# A nanobody against a MORN repeat protein

The site on this Flavobacteriaceae MORN repeat protein poses a problem of mixed chemistry. Its strands and loops place lysines, arginines and carboxylates among aromatic and aliphatic side chains, so a binder must cover nonpolar surface while leaving nearby charges either paired or hydrated.

Target sequence: MKFVVFISILFFVSCKINRTNKGIAVGKWKYVSGTTSERLVITGKYDRKGREKGVWKYYRNDTLFRSEKYFYPYSADVLFHKNGKVSEIGKSFTSQNKWTKTGTWYYFNEHEKLTDSITFEN

Starting nanobody (VHH): DVQLVESGGGLVQAGGSLRLSCAASGFTFSNNFMYWGRQAPGKGREWVSFIDDDGSQKAYASSVKGRFTISRDNAKNTLYLQMNNLKPEDTALYYCAKRDAYYGAADEDSWGQGTQVTVSS

Computed backbone of the complex, before any changes:
Amino acid sequence: MKFVVFISILFFVSCKINRTNKGIAVGKWKYVSGTTSERLVITGKYDRKGREKGVWKYYRNDTLFRSEKYFYPYSADVLFHKNGKVSEIGKSFTSQNKWTKTGTWYYFNEHEKLTDSITFEN
Amino acid sequence: DVQLVESGGGLVQAGGSLRLSCAASGFTFSNNFMYWGRQAPGKGREWVSFIDDDGSQKAYASSVKGRFTISRDNAKNTLYLQMNNLKPEDTALYYCAKRDAYYGAADEDSWGQGTQVTVSS
């Protein structure tokens, strides 16, 4: 399970987000946490069973640093340098409330050059 | 303030062993992924090993797999790298790094200053 500090700011959002059904998160969600100097925003969706679906985006101080596309329980993950270029690409697997890297992850410098790869064995 | 302090480097003959330590302070160690990296003279940094927050997942660069073992002791806020069967090409400055396990950005890793490992033929 991803560990997310939840602070709901409902006056910024429509009544159609941050909803639960019988205690299960569903639909569109926005998480906001951190300080004014280290603001974290996470957006995405859950299906009706509370499983991540679609594209999840992670911003630090309004700069996108991670994007995940879910095919639950797997995601295809991309991380970004502050300059917006890709820094990391790989896959993750969610099981029993733990998110773990899987398969081969590729790492790139700020000039889009592949610098390393690491294969995660499960 | 985040501090990562590496130790255990030195000069060793090829075939020998060293154990590196990384003492961590200023953050919640058990909430972080930990890495060992190295930088040989005149070369870029390269990843050596990875360990997740509870130690259940580990990974190694192909050049060190089978020879190096990463571990952590979350009660002592310490990361380790056991290096066996050392080769001259392992000569480098070895450093540890940390990233918040689920919310860390790639450019926001904190790094130690490193410990020198020199392997003589």
């Amino acid at each position: 399970m991803k560990f997310v500090v939840f602070i709901s700011i409902l006056f910024f959002v429509s009544c159609k987000i941050n909803r639960t059904n019988k205690g299960i998160a569903v639909g569109k969600w926005k998480y906001v946490s951190g300080t004014t100097s280290e603001r974290l925003v996470i957006t995405g969706k859950y299906d009706r069973k509370g499983r991540e679906k679609g594209v999840w985006k992670y911003y630090r101080n309004d700069t996108l640093f991670r994007s995940e596309k879910y095919f639950y329980p797997y995601s295809a993950d991309v991380l970004f340098h502050k300059n917006g270029k890709v820094s990391e690409i790989g896959k993750s697997f969610t099981s029993q409330n733990k998110w773990t890297k899987t398969g081969t992850w590729y790492y790139f410098n700020e000039h889009e050059k592949l610098t390393d790869s690491i294969t995660f064995e499960n | 303030d985040v501090q990562l302090v590496e130790s255990g480097g030195g000069l060793v003959q090829a075939g020998g062993s060293l154990r590196l330590s990384c003492a961590a302070s200023g953050f919640t160690f058990s909430n972080n992924f930990m890495y060992w990296g190295r930088q040989a003279p005149g070369k870029g940094r390269e990843w050596v090993s990875f360990i997740d927050d509870d130690g259940s997942q580990k990974a190694y660069a192909s050049s060190v797999k089978g020879r190096f073992t990463i571990s952590r002791d979350n009660a002592k806020n310490t990361l380790y790298l056991q290096m066996n069967n050392l080769k001259p090409e392992d000569t480098a400055l070895y450093y540890c790094a940390k990233r918040d396990a689920y919310y860390g950005a790639a450019d926001e890793d904190s790094w130690g200053q490193g410990t020198q490992v020199t392997v003589s033929s």

All structures here are predicted, and every change in binding is a computational model's estimate rather than a measurement. Residues are numbered sequentially along each chain, not by an antibody scheme. Each trial alters the working design, meaning the best variant so far, and is compared with it.

Trial 1. The binder takes K58→T in CDR2 and E108→D in CDR3. K58 has no lasting contact with the target, while E108 forms a salt bridge with target R60. Predicted affinity rises, and both swaps enter the working design. T58 also lacks a steady partner, but D108 pairs with both target R60 and K82, and binder W47 gains hydrogen bonds to target D116 and the S117 backbone. These added polar contacts may explain the gain, though neither swap can be credited alone.

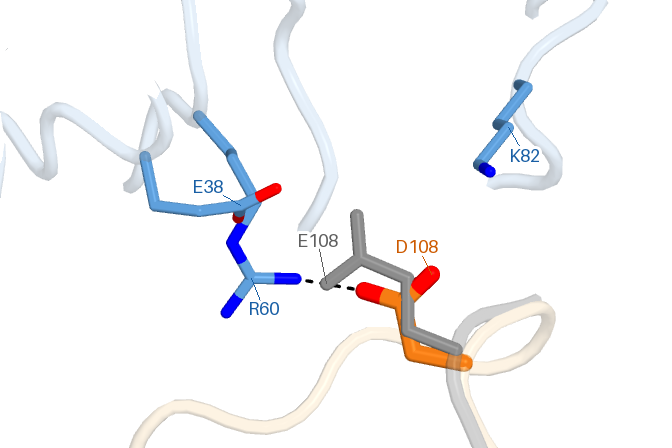
The E108→D swap, with the old side chain in gray, the new one in orange and target E38, R60 and K82 in blue. The close-ups each come from a single predicted structure, whose polar contacts are dashed; only those that persist from model to model count as bonds in the text.

Trial 2. A106→N changes a CDR3 alanine that only grazes target S87 and E88. The predicted effect is strongly negative, and alanine stays. The variant cannot be placed reliably on the target, so its contacts are unknown. One possibility is that the amide would have to shed water here without finding hydrogen bonds in return.

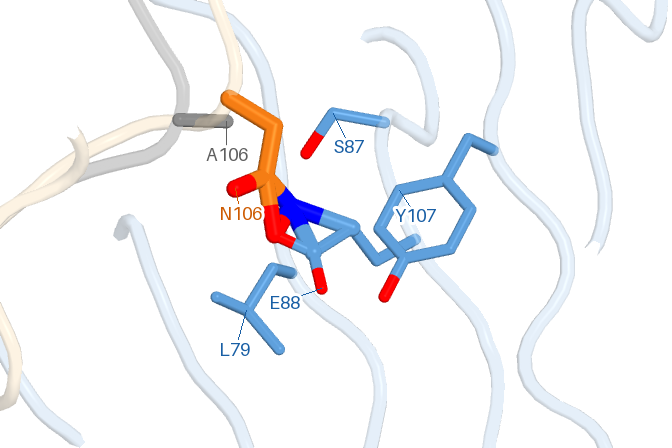
The A106→N swap near target L79, S87, E88 and Y107.

Trial 3. Y102→D and D107→P both alter CDR3. Y102 rests against target W99. D107 lies against target H81 and K82, hydrogen bonding to the histidine and to the lysine's backbone, with the like charge of target E110 nearby. Predicted affinity falls steeply, and the pair is dropped. No dependable complex emerges. Losing an aromatic face, losing hydrogen bonds and constraining the backbone could each contribute.

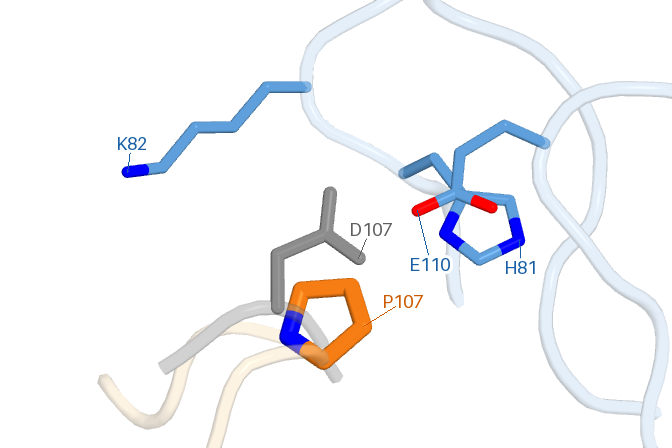
The D107→P swap, laid onto the earlier design's pose, with target H81, K82 and E110.

Trial 4. F33→W enlarges a CDR1 ring that leans on target K101, and D53→Q neutralizes a CDR2 carboxylate paired with target K98. Predicted affinity is essentially unchanged, so the working design stands. W33 reaches target W99 as well as K101, whereas Q53 only brushes K98. Binder Y102 trades its contact with target W99 for a backbone hydrogen bond to target R66, and binder D108 loses its bridge to target K82. The gains and losses may roughly cancel.

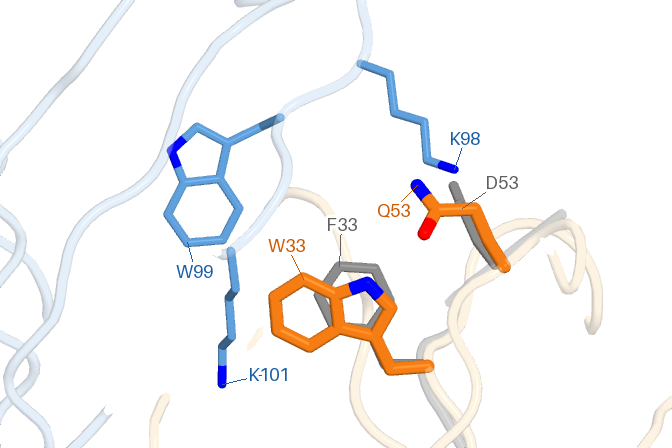
The F33→W and D53→Q swaps beside target K98, W99 and K101.

Trial 5. Y102→I replaces the CDR3 ring on target W99, and A106→S adds a hydroxyl at the edge of target S87 and E88. The pair is computed to be highly unfavorable and is set aside. Its binding geometry is uncertain. Isoleucine may substitute poorly for a flat ring against tryptophan, and serine may share the polarity problem suggested for asparagine, but the effects cannot be separated.

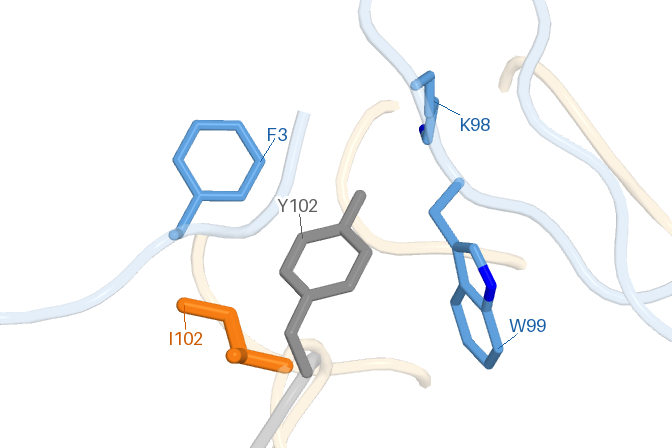
The Y102→I swap with target F3, K98 and W99.

Trial 6. D52→N removes a CDR2 charge paired with target K98, while A106→Y puts a large ring where alanine skims target S87 and E88. This variant is far inferior by the score and is not kept. It has no trustworthy modelled arrangement. A lost salt bridge and crowding at binder position 106 are both plausible causes.

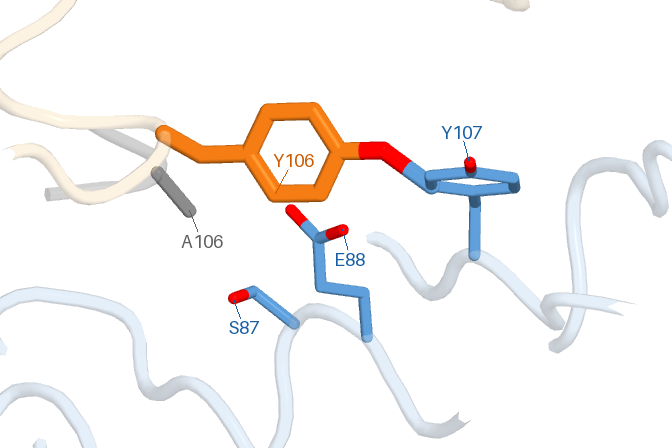
The A106→Y swap with target S87, E88 and Y107.

Trial 7. F33→L exchanges the CDR1 ring lying on target K101 for a branched aliphatic group. Predicted affinity decreases, and phenylalanine is retained. L33 makes no persistent target contact, and binder W47 loses its hydrogen bond to target D116. Since phenylalanine and tryptophan both reach the lysine, this position probably benefits from the length and breadth of an aromatic side chain.

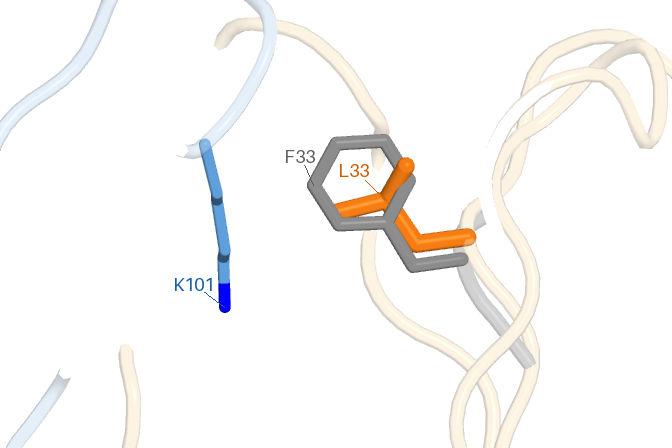
The F33→L swap next to target K101.

Trial 8. A106→P places a cyclic residue in CDR3, where alanine makes only glancing contact with target S87 and E88. The predicted effect is positive, and proline joins the working design. Its ring settles against target F65, L79, F80 and S87. Binder R99 is no longer close to the like charge of target K101, although binder D108 gives up its bridge to target R60. Proline seems to supply compact nonpolar bulk that asparagine, serine and tyrosine do not, and it may also stiffen the loop in a suitable shape.

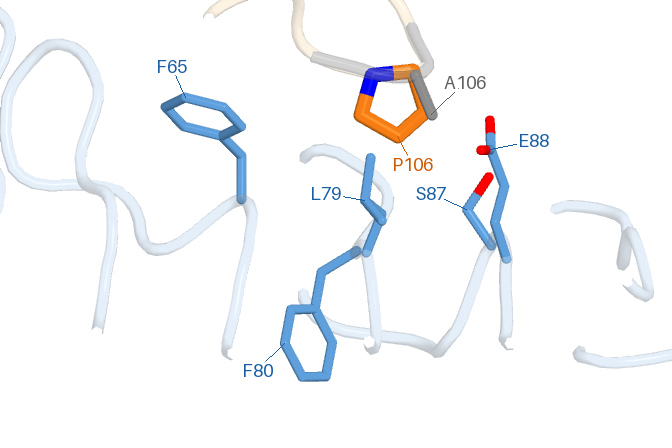
The A106→P swap among target F65, L79, F80, S87 and E88.

Trial 9. The CDR3 swaps are Y103→D and D107→Q. Y103 lies against target F6, L40, I42 and Y58, hydrogen bonds to the backbone of target K2, and uses its own backbone to bond to target R60. D107 engages target H81 and K82. Predicted affinity falls sharply, and neither swap is adopted. No reliable structure results. Putting a carboxylate into a hydrophobic patch is likely to be costly, and glutamine may also fail to reproduce the hydrogen bonds of D107.

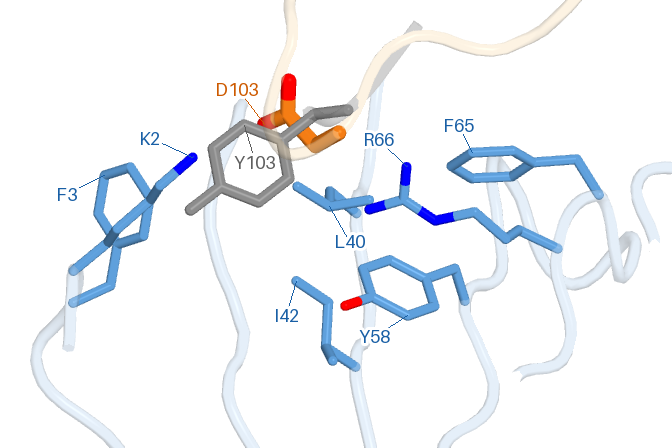
The Y103→D swap with target residues including K2, L40, I42 and Y58.

Trial 10. S56→Q lengthens a CDR2 residue in faint contact with target K98, and R99→K changes the CDR3 cation paired with target E88. The predicted effect is markedly negative, leaving the working design as it is. Yet Q56 still brushes K98, K99 still pairs with E88, and binder D108 regains its bridge to target R60. The contacts do not explain the loss.

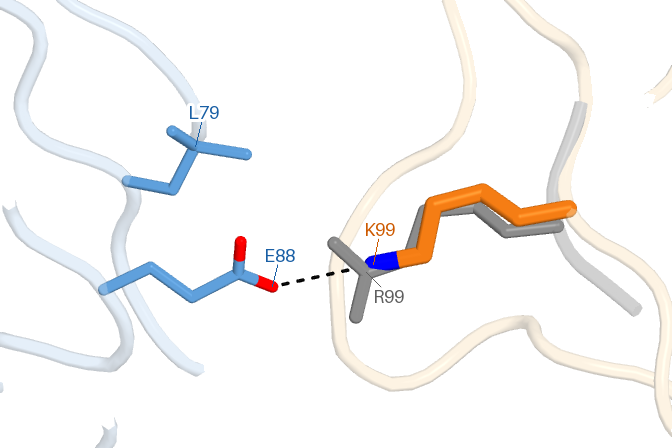
The R99→K swap with target L79 and E88.

Trial 11. A59→V adds branching to a CDR2 residue set against target F120. G104→K adds a long, charged side chain where CDR3 passes lightly over target F65 and L79. Together they are computed to be very unfavorable and are discarded. The model finds no convincing placement for this variant. Either position may lack room, and lysine is a poor chemical match for those nonpolar neighbors.

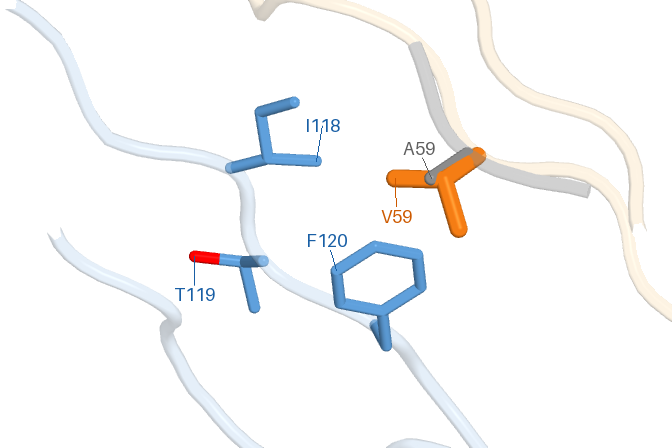
The A59→V swap, superimposed on the earlier design's pose, with target I118, T119 and F120.

Trial 12. A59→G removes the CDR2 methyl group touching target F120, and D108→E lengthens the CDR3 acid now paired with target K82. Predicted affinity increases, and both swaps pass into the working design. G59 skims target I118, T119 and F120, while E108 lies along target R60 and forms a salt bridge with it. Binder Y35 gains a hydrogen bond to target K101 and contact with I118, and binder E46 meets target D116. Removing the methyl may let this face of the nanobody sit closer, but the restored glutamate could also contribute.

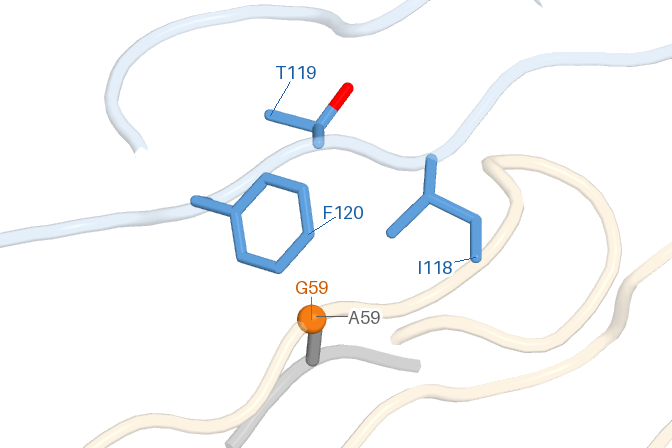
The A59→G swap opposite target I118, T119 and F120.

Trial 13. D53→Y substitutes an aromatic ring for a CDR2 carboxylate bridged to target K98. By the score the variant is greatly inferior, and aspartate remains. Y53 lies against K98 without compensating its charge. Binder P106 gains contact with target F80, but binder Y102 loses a hydrogen bond to target K98 and binder E108 no longer rests along target R60. Because the variant carrying Q53 holds level, lost charge may be only part of the cause, with the bulky ring also disturbing its neighbors.

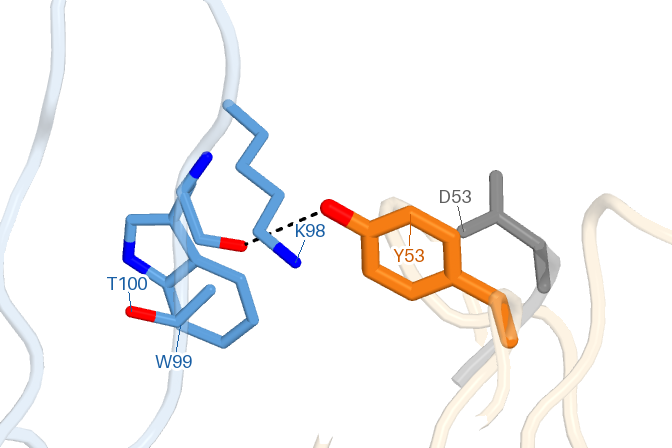
The D53→Y swap with target K98, W99 and T100.

Trial 14. P106→L replaces the CDR3 proline, now seated on target L79 and S87, with a larger, more flexible hydrocarbon. Predicted affinity decreases greatly, so proline is kept. The complex is too uncertain for contacts to be assigned. Nonpolar character alone appears insufficient here, and the acceptance of alanine and proline points to a size limit or a backbone preference.

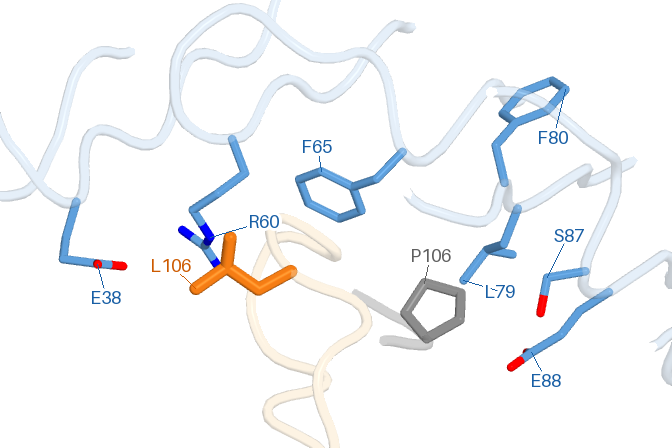
The P106→L swap, laid onto the earlier design's pose, with target residues including F65, L79, F80 and S87.

Trial 15. G59→V adds a side chain where CDR2 skims target I118, T119 and F120, and R99→E reverses the CDR3 charge paired with target E88. The predicted effect is severely negative, and both swaps are rejected. The nanobody shifts on the target. V59 contacts F120, while E99 pairs with target K101 but sits near the negative E88. Binder E46 and W47 lose their packing against target D116, and W47 also parts from target Y107. Charge repulsion, added bulk or both may drive the displacement.

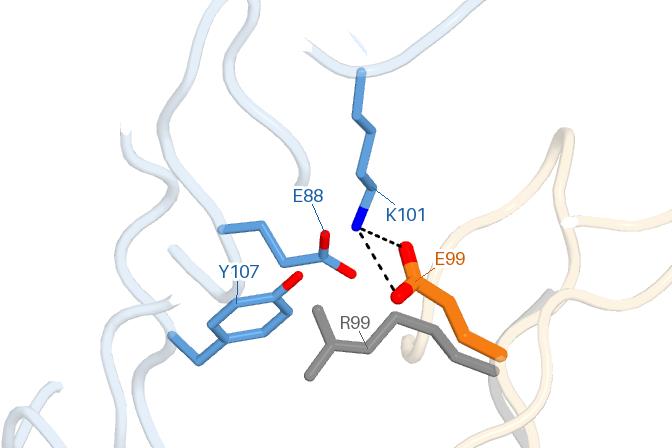
The R99→E swap, with the old binder laid onto the new pose, near target E88, K101 and Y107.

Trial 16. Y35→Q changes a CDR1 tyrosine that hydrogen bonds to target K101 and rests on target I118. The swap is computed to be strongly unfavorable and is not carried forward. No well-defined binding mode is obtained. Glutamine can form hydrogen bonds, but it probably lacks the reach and rigid surface to serve both partners.

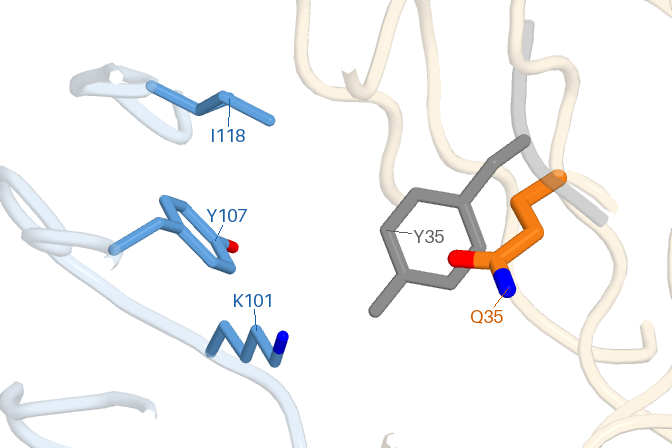
The Y35→Q swap with target K101, Y107 and I118.

Trial 17. T58→W enlarges a CDR2 residue at the fringe of target F120 and E121. Y103→L replaces the CDR3 tyrosine that covers target L40, I42 and Y58 and bonds to target R60 and the K2 backbone. Predicted affinity falls by a wide margin, and the working design is unchanged. W58 lies against target E121 and N122, making a backbone-to-backbone hydrogen bond with E121. L103 keeps the contacts with L40, Y58 and R60 but loses I42 and K2. Binder Y102 loses its bond to target K98, and binder E46 exchanges packing on target D116 for a close approach of like charges. The smaller residue at 103 is a plausible cause, though tryptophan may share responsibility.

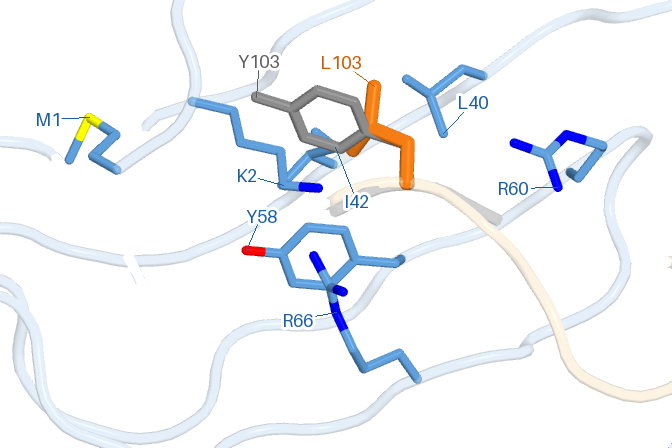
The Y103→L swap with target residues including K2, L40, I42, Y58 and R60.

Trial 18. G59→I adds a branched group where CDR2 lightly meets target I118, T119 and F120. Y103→F removes the hydroxyl from the CDR3 tyrosine that sits on target L40, I42 and Y58 and bonds to the K2 backbone. The combination is much inferior by the score and is not retained. Its position on the target is unresolved. Crowding at 59 would agree with both valine variants, so the cost of losing the hydroxyl remains unknown.

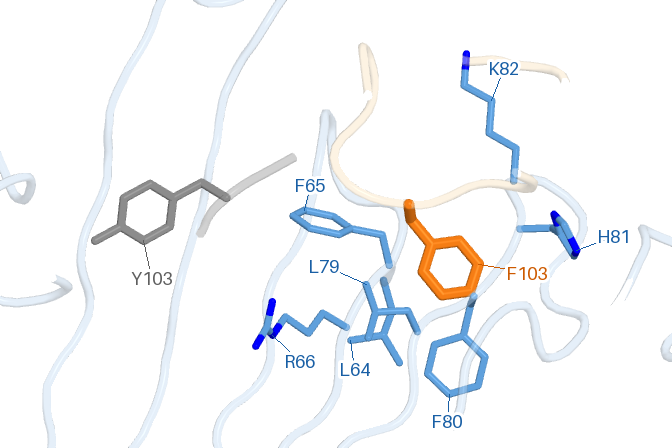
The Y103→F swap, overlaid on the earlier design's pose, with target residues including F65, R66, L79 and F80.

The best design overall is the one from trial 12. It differs from the start by K58→T, A59→G and A106→P, with position 108 back at glutamate. Its predicted affinity is far higher than that of the start, and its interface is modelled with confidence.

Final sequence: DVQLVESGGGLVQAGGSLRLSCAASGFTFSNNFMYWGRQAPGKGREWVSFIDDDGSQTGYASSVKGRFTISRDNAKNTLYLQMNNLKPEDTALYYCAKRDAYYGAPDEDSWGQGTQVTVSS

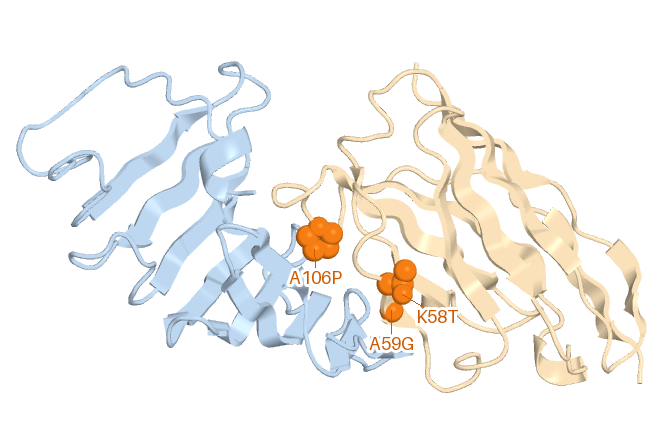
The whole final complex, with the target in pale blue, the binder in pale orange and side chains that differ from the start as orange spheres.

The predictions favor a CDR3 that fits the target's nonpolar patches and pairs with the polar groups around them. Binder Y103 covers target L40, I42 and Y58, binder Y102 meets target W99, and a compact proline at 106 sits on target L79 and S87. Binder R99 pairs with target E88, and binder D107 bonds to target H81 and K82. Either acid at 108 appears in an improved variant, paired with target R60 or K82. Of these preferences, only proline at 106 is isolated by single swaps.

Outside CDR3, the favored design surrounds target K98 with aspartates at 52, 53 and 54, and keeps an aromatic ring at 33 and tyrosine at 35 near target W99, K101 and I118. Binder W47, F50, Q57, Y60 and K65 contact the target's C-terminal stretch but are never varied. Among them, position 59 fares best as glycine or alanine. The predictions disfavor polar or large residues at 106, tyrosine at 53, leucine at 33 and glutamine at 35. On the weaker evidence of paired swaps, they also disfavor branching at 59 and replacement of the binder's R99, Y102, Y103, G104 or D107.